# A minibinder against an Alloalcanivorax STAS/SEC14 domain-containing protein

The binder covers a largely hydrophobic surface of this Alloalcanivorax protein, formed by helices and adjoining loops and bordered by lysines and arginines. The 93-residue minibinder meets it with two helices.

Target sequence: MIELMGIPDDRVVGVRIDGHVDKAAFDQIIAEIEARSAHHEKLRIYAEIHSLGGMSLETLLADFKFAVKNWRRFDREAIVSDRRWLQGIAPVVDKLFPGIEVKAFALDDADAARAWVQEP

Starting binder: MLSEEEIERKIRRFERDMRLIKLFMAAYYEYVALPVIKEFVENEAKKSGGKMSEEEIREKKKRLGEEFKELLEKEFEEFKKEAEEELLREIRQ

Predicted complex (target, then binder):
């Protein structure tokens, strides 16, 4: 499942992922990002990923398409997960795209991730 | 009317952006898509109650990975075409 998480900073879109990510739920997250983009020049993402074992190729492709079209909308992304492969992508994205900071955190460090993504 | 310098800067930005996105596509495939496909196929195998052999599991992962790589490449080419058309519109004004 993928669902919005409440973060007390309106710039920050918080999401929690645990298990299957269906397309309809993914689209609701995208709609929230679009709505918040009207009020902020830059958004941030806080993604807490407990497991990611069920996603259709359609949803995975939609994620790629969104990232490619929208990377300039974001200046920080926190990836919070104990999945080693998700921790591996963060440094790569951080070095590829100027203007966005991407950091990986273990699930035990979620409080530090939330503090970092909400910095000024 | 854009100067030659402004046009050249727009072209260089377009070319740089396409290179960055192509590198991102490769990283996305390796670090996101393949692990997601692996977990999907392994969950199917568990739900089958042992009816999928190790070879069937390996072959399905390979097939889905190759199919998704083709989908990514197609999407990148469509995005590049759209971005190129937008660049041409900006230059022509």
């Amino acid at each position: 499942m993928i669902e919005l998480m409440g973060i007390p900073d309106d710039r920050v879109v918080g999401v929690r992922i645990d298990g299957h990510v269906d397309k309809a739920a993914f689209d609701q997250i995208i709609a929230e990002i679009e709505a918040r983009s009207a009020h902020h020049e830059k958004l941030r993402i806080y993604a807490e990923i407990h497991s990611l074992g069920g996603m259709s190729l359609e949803t995975l492709l939609a994620d790629f398409k969104f990232a490619v079209k929208n990377w300039r909308r974001f200046d920080r992304e926190a990836i919070v997960s104990d999945r080693r492969w998700l921790q591996g992508i963060a440094p790569v994205v951080d070095k590829l795209f100027p203007g966005i900071e991407v950091k990986a955190f273990a699930l035990d460090d979620a409080d530090a991730a939330r503090a970092w993504v909400q910095e000024p | 009317m854009l100067s030659e310098e402004e046009i050249e800067r727009k072209i260089r930005r377009f070319e740089r952006d396409m290179r960055l996105i192509k590198l991102f596509m490769a990283a996305y495939y390796e670090y996101v898509a393949l692990p997601v496909i692996k977990e999907f196929v392994e969950n199917e195998a568990k739900k089958s109650g042992g009816k999928m052999s190790e070879e069937e599991i390996r072959e399905k992962k390979k097939r889905l990975g190759e199919e998704f790589k083709e989908l990514l490449e197609k999407e990148f080419e469509e995005f590049k075409k759209e971005a190129e058309e937008e660049l041409l519109r900006e230059i022509r004004q």

All structures and binding effects here are computed, not measured. Each mutant is compared with the parent sequence, the best design at that point, and its swaps are kept only where stated.

## 1. Tyr31 to Glu

Swapping binder Tyr31 to Glu is predicted to weaken binding greatly. Both side chains reach from helix 1 to the target's Ile89, but the swap puts a carboxylate where an aromatic ring lay. Burying charge against this hydrophobic residue is probably costly.

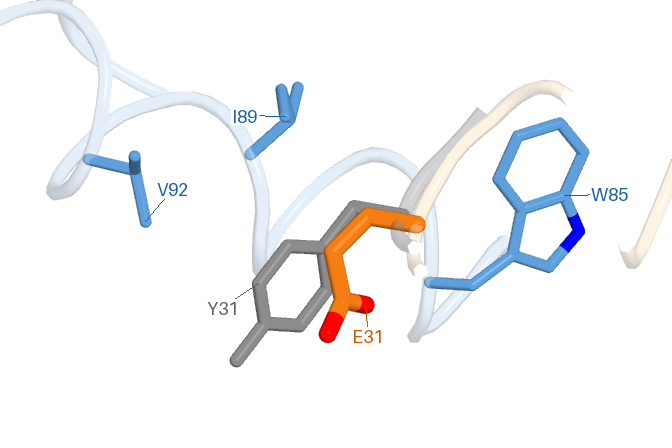
Tyr31 to Glu near target Trp85, Ile89 and Val92, with the old side chain gray, the new one orange and target residues blue. Here and below, any dashes link polar atoms that lie close in one sampled model; some don't hold up in repeat predictions, and the text doesn't count them.

## 2. Glu75 to Ala

With Glu75 to Ala in helix 2, predicted affinity is higher, and this mutant becomes the parent sequence. The glutamate lay against target Phe64 and formed a salt bridge with target Lys65. Alanine touches only the lysine, which now pairs with binder Glu78. The swap may help by removing charge from beside the ring while a neighbor supplies the bridge.

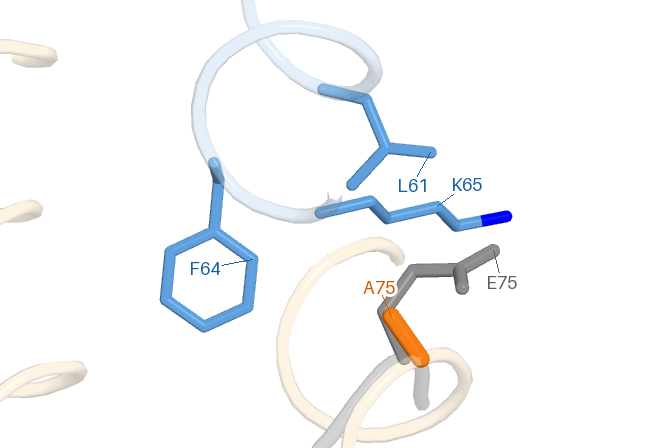
Glu75 to Ala, with target Leu61, Phe64 and Lys65.

## 3. Val32 to Ala

Computed binding goes down sharply when Val32 is changed to Ala. The helix 1 valine rests against target Ile89, whereas alanine only grazes that residue and Trp85. The smaller side chain likely leaves a gap in the hydrophobic packing.

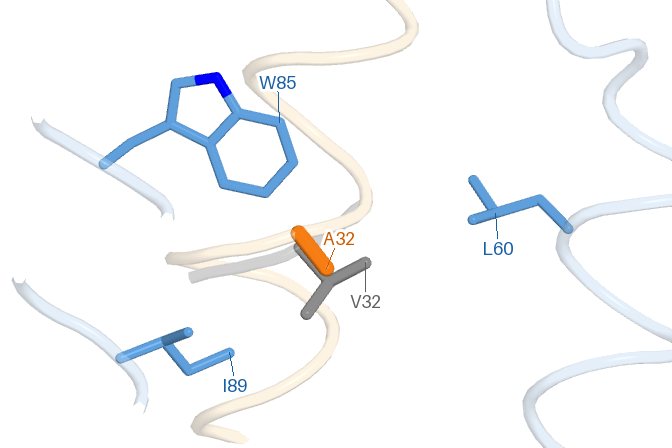
Val32 to Ala, with target Leu60, Trp85 and Ile89.

## 4. Glu67 to Gln

Glu67 to Gln leaves predicted affinity about the same. The helix 2 glutamate leans on target Leu57, and glutamine makes fainter contact. Neither the charge nor this contact appears to matter much.

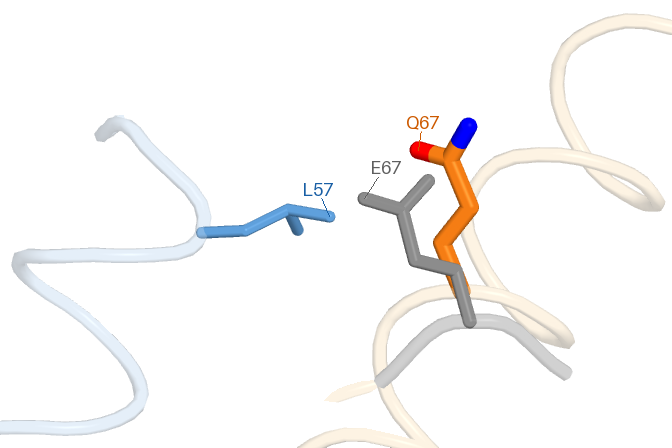
Glu67 to Gln, with target Leu57.

## 5. Phe68 to Trp

The Phe68 to Trp mutant underperforms badly in silico. From helix 2, either ring meets target Leu57, Leu60 and Leu61, but with tryptophan, binder Tyr31, Val32 and Val36 lose contacts with target Val92, Ile89 and Trp85, respectively. The bulkier indole may push helix 1 out of place.

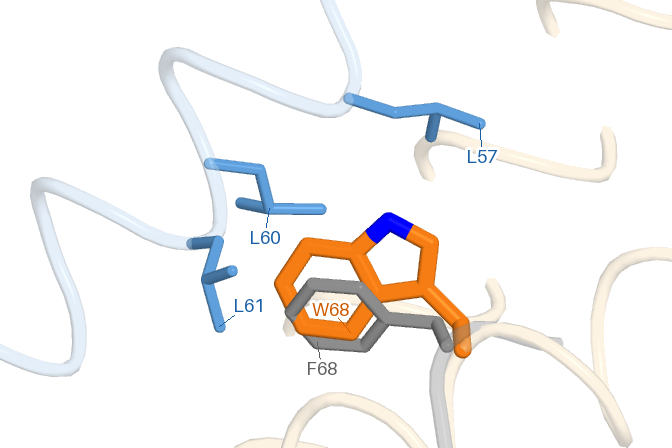
Phe68 to Trp, with target Leu57, Leu60 and Leu61.

## 6. Met25 to Tyr

Met25 to Tyr is predicted to impair binding severely. The flexible helix 1 methionine lies against target Phe64, and a rigid ring may not fit there. The mutant's placement on the target is too uncertain for its contacts to confirm this.

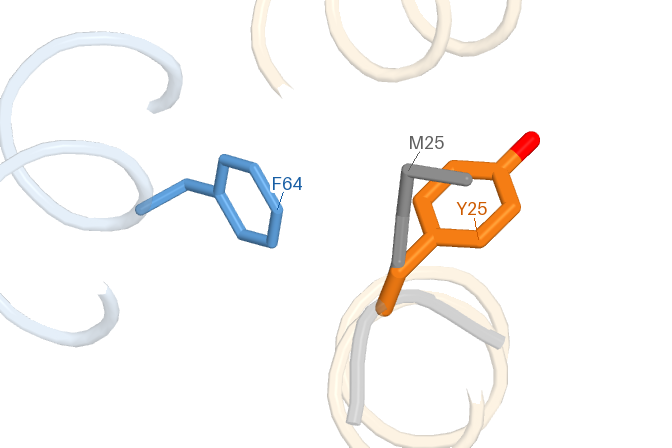
Met25 to Tyr, with target Phe64.

## 7. Glu39 to Val

Changing Glu39 to Val makes little difference to computed binding. This helix 1 position gives up a salt bridge to target Arg83 and a hydrogen bond to target Trp85, and settles against the target's loop at Gly53. New nonpolar contact may offset the lost polar bonds.

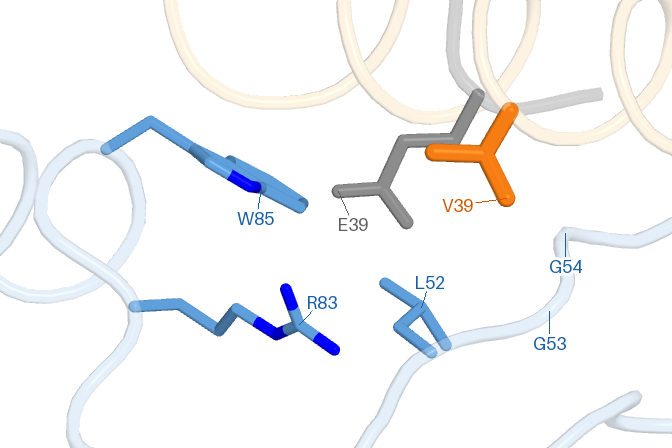
Glu39 to Val, with target Leu52, Gly53, Gly54, Arg83 and Trp85.

## 8. Phe40 to Thr

Phe40 to Thr is predicted to strengthen binding, and the swap is carried forward. The helix 1 phenylalanine only brushed target Met55. Threonine sits against target Gly54 and hydrogen-bonds to the Met55 backbone, while binder Val36 also gains contact with Met55. A small polar side chain seems to suit the exposed backbone of this glycine-rich loop.

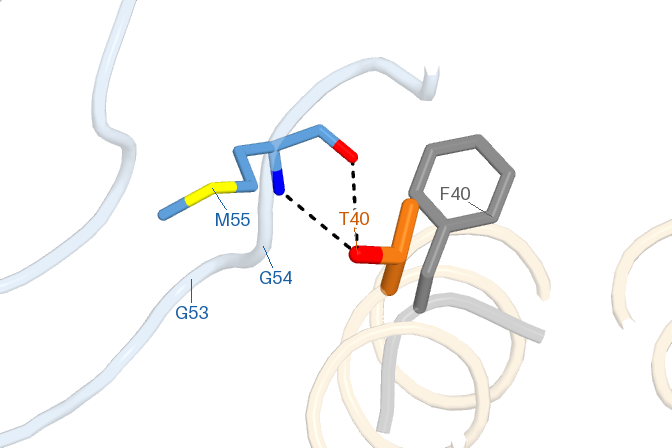
Phe40 to Thr, with target Gly53, Gly54 and Met55.

## 9. Asn43 to Asp

For Asn43 to Asp, predicted affinity is essentially unchanged. The helix 1 asparagine hydrogen-bonds to the backbone of target Gly53. Aspartate, which lacks the amide donor, stays against that glycine without the bond, suggesting that the bond adds little.

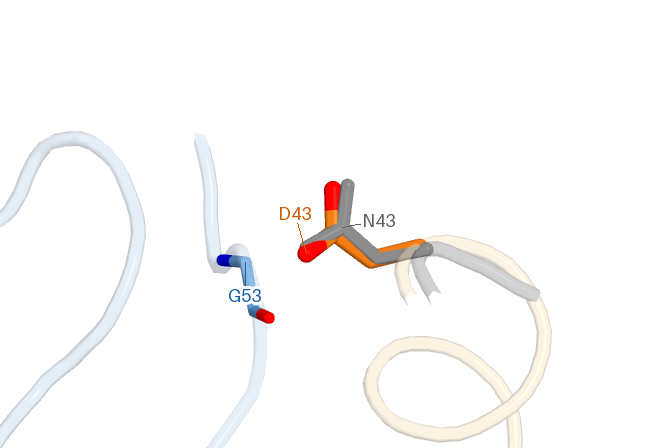
Asn43 to Asp, with target Gly53.

## 10. Leu20 to Arg and Leu64 to Lys

Combining Leu20 to Arg with Leu64 to Lys raises predicted affinity, and both swaps enter the parent sequence. In helix 1, arginine keeps the leucine's contacts with target Leu96 and Phe97, reaches Pro98 and hydrogen-bonds to the Leu96 backbone, despite lying near the target's like-charged Arg72. In helix 2, binder position 64 only skims target Leu57 as either residue. The new contacts offer a plausible explanation, but neither swap is tested alone, so neither can take the credit.

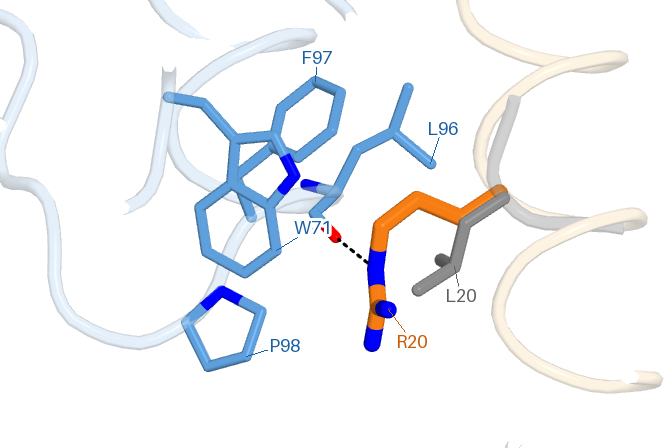
Leu20 to Arg, with target Trp71, Leu96, Phe97 and Pro98.

## 11. Ile37 to Asn

Computed binding goes down with Ile37 to Asn. Isoleucine in helix 1 nestles against target Leu57, while asparagine makes no lasting contact with the target. A polar amide is presumably a poor replacement for a branched hydrocarbon beside this leucine.

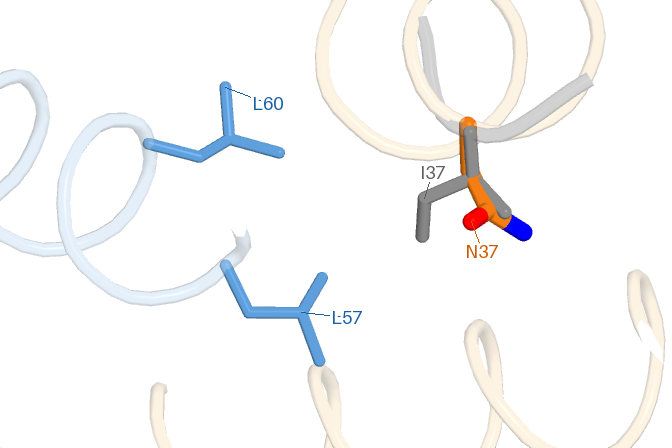
Ile37 to Asn, with target Leu57 and Leu60.

## 12. Glu78 to Asp

The Glu78 to Asp mutant performs much like the parent sequence in silico. Shortening this helix 2 side chain breaks the salt bridge to target Lys65 and leaves no consistent contact. The bridge therefore looks dispensable, and is unlikely by itself to explain the predicted gain from Ala75.

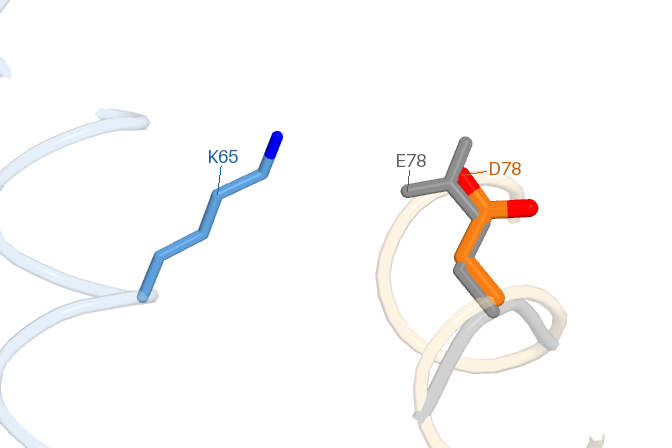
Glu78 to Asp, with target Lys65.

## 13. Asn43 to Asp

Asn43 to Asp, now made alongside binder Arg20 and Lys64, again has little effect on predicted affinity. As before, aspartate touches target Gly53 but loses the hydrogen bond to its backbone. Water may readily replace such a bond at the edge of the interface.

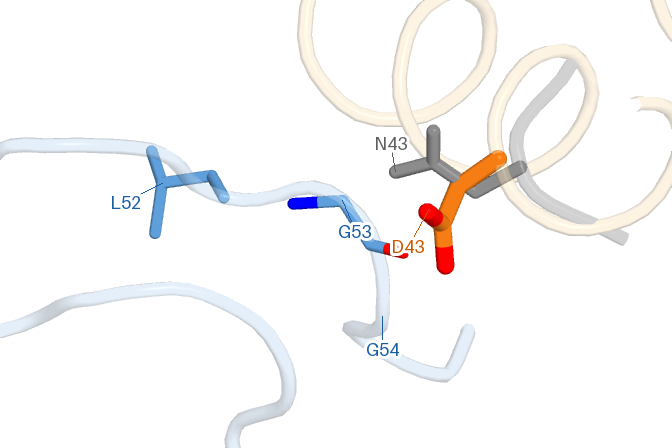
Asn43 to Asp, with target Leu52, Gly53 and Gly54.

## 14. Ile21 to Phe and Val36 to Phe

Together, Ile21 to Phe and Val36 to Phe in helix 1 are predicted to weaken binding. Binder Phe21 retains contact with target Val68 and extends to Trp71 and Phe97. Binder Phe36 still meets target Leu52, Met55 and Leu60 but loses Trp85. Either ring, or both, may crowd the interface, and their effects cannot be separated.

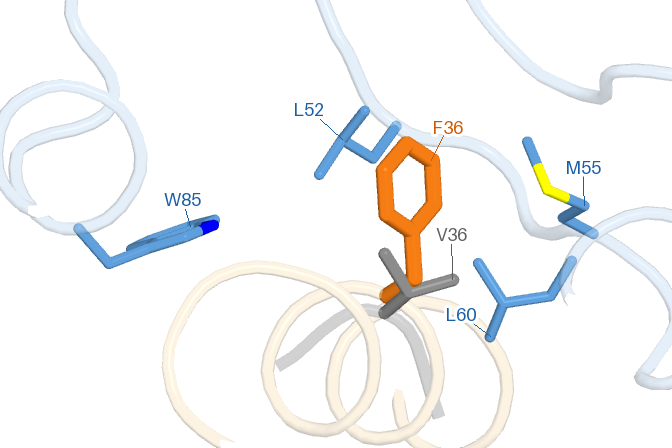
Val36 to Phe, with target Leu52, Met55, Leu60 and Trp85.

## 15. Phe68 to Met

Computed binding holds steady when Phe68 becomes Met. Methionine keeps the contacts with target Leu57, Leu60 and Leu61. Taken with the tryptophan mutant, this suggests that the site accepts a nonaromatic hydrophobic side chain but has little room for extra bulk.

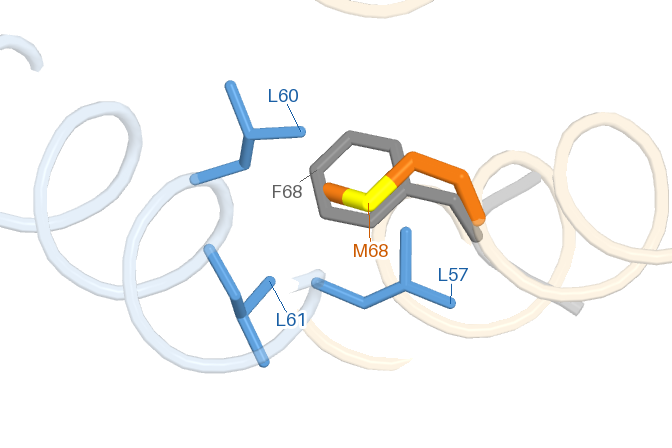
Phe68 to Met, with target Leu57, Leu60 and Leu61.

## 16. Glu67 to Ala

Predicted affinity hardly moves with Glu67 to Ala. Like glutamine, alanine makes only marginal contact with target Leu57, supporting the view that this binder side chain contributes little.

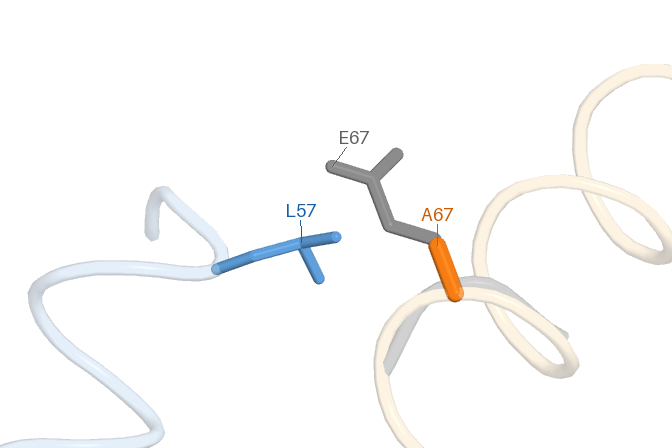
Glu67 to Ala, with target Leu57.

## 17. Arg20 to Trp

Arg20 to Trp gives about the same predicted affinity as the parent sequence. Tryptophan keeps the hydrogen bond to the target's Leu96 backbone and the contact with Phe97, trading side-chain packing against Leu96 and Pro98 for Val68 and Trp71. The like-charge pairing with target Arg72 disappears, but so does that residue's salt bridge to binder Asp17. These changes may cancel out.

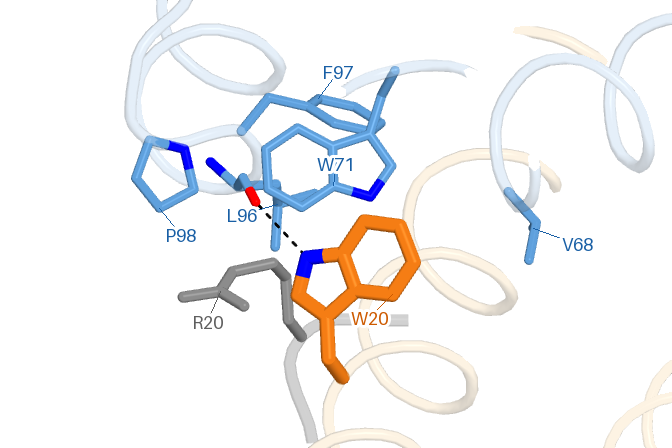
Arg20 to Trp, with target Val68, Trp71, Leu96, Phe97 and Pro98.

## The final design

The best design comes from mutant 10 and carries Leu20 to Arg, Phe40 to Thr, Leu64 to Lys and Glu75 to Ala. Its predicted affinity is much higher than that of the starting binder, and its interface is modelled with confidence.

Final binder: MLSEEEIERKIRRFERDMRRIKLFMAAYYEYVALPVIKETVENEAKKSGGKMSEEEIREKKKRKGEEFKELLEKAFEEFKKEAEEELLREIRQ

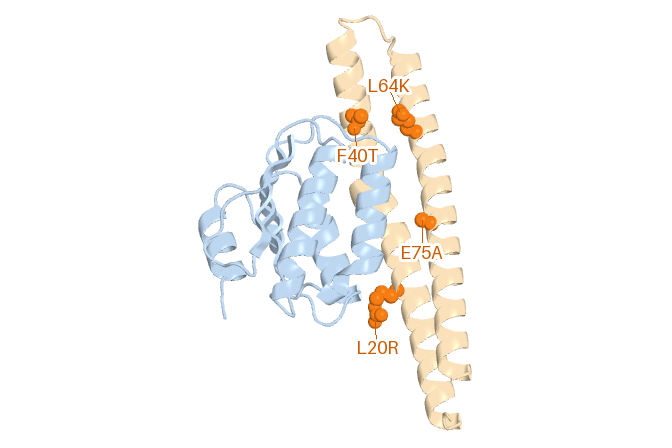
The final complex, with the target pale blue, the binder pale orange and side chains that differ from the start as orange spheres.

## What the target wants

The predictions favor closely fitted hydrophobic side chains across the center: binder Met25 against target Phe64, Tyr31 and Val32 against target Ile89, Ile37 against target Leu57, and Phe or Met at 68 against the target's leucine cluster. Binder Phe24 and Tyr28 also make broad contacts around target Phe64, though neither is varied.

At the margins, they favor a small polar threonine at binder position 40 to bond with the loop backbone, and alanine over glutamate at 75. Position 20 accepts Arg or Trp, both large side chains able to donate a hydrogen bond. Binder positions 39, 43, 67 and 78 tolerate the swaps tried, even where a salt bridge or hydrogen bond is lost.

The changes predicted to be worth avoiding are charge at binder position 31, a smaller residue at 32, a polar amide at 37, and added aromatic bulk at 25, at 68, or at 21 and 36 together.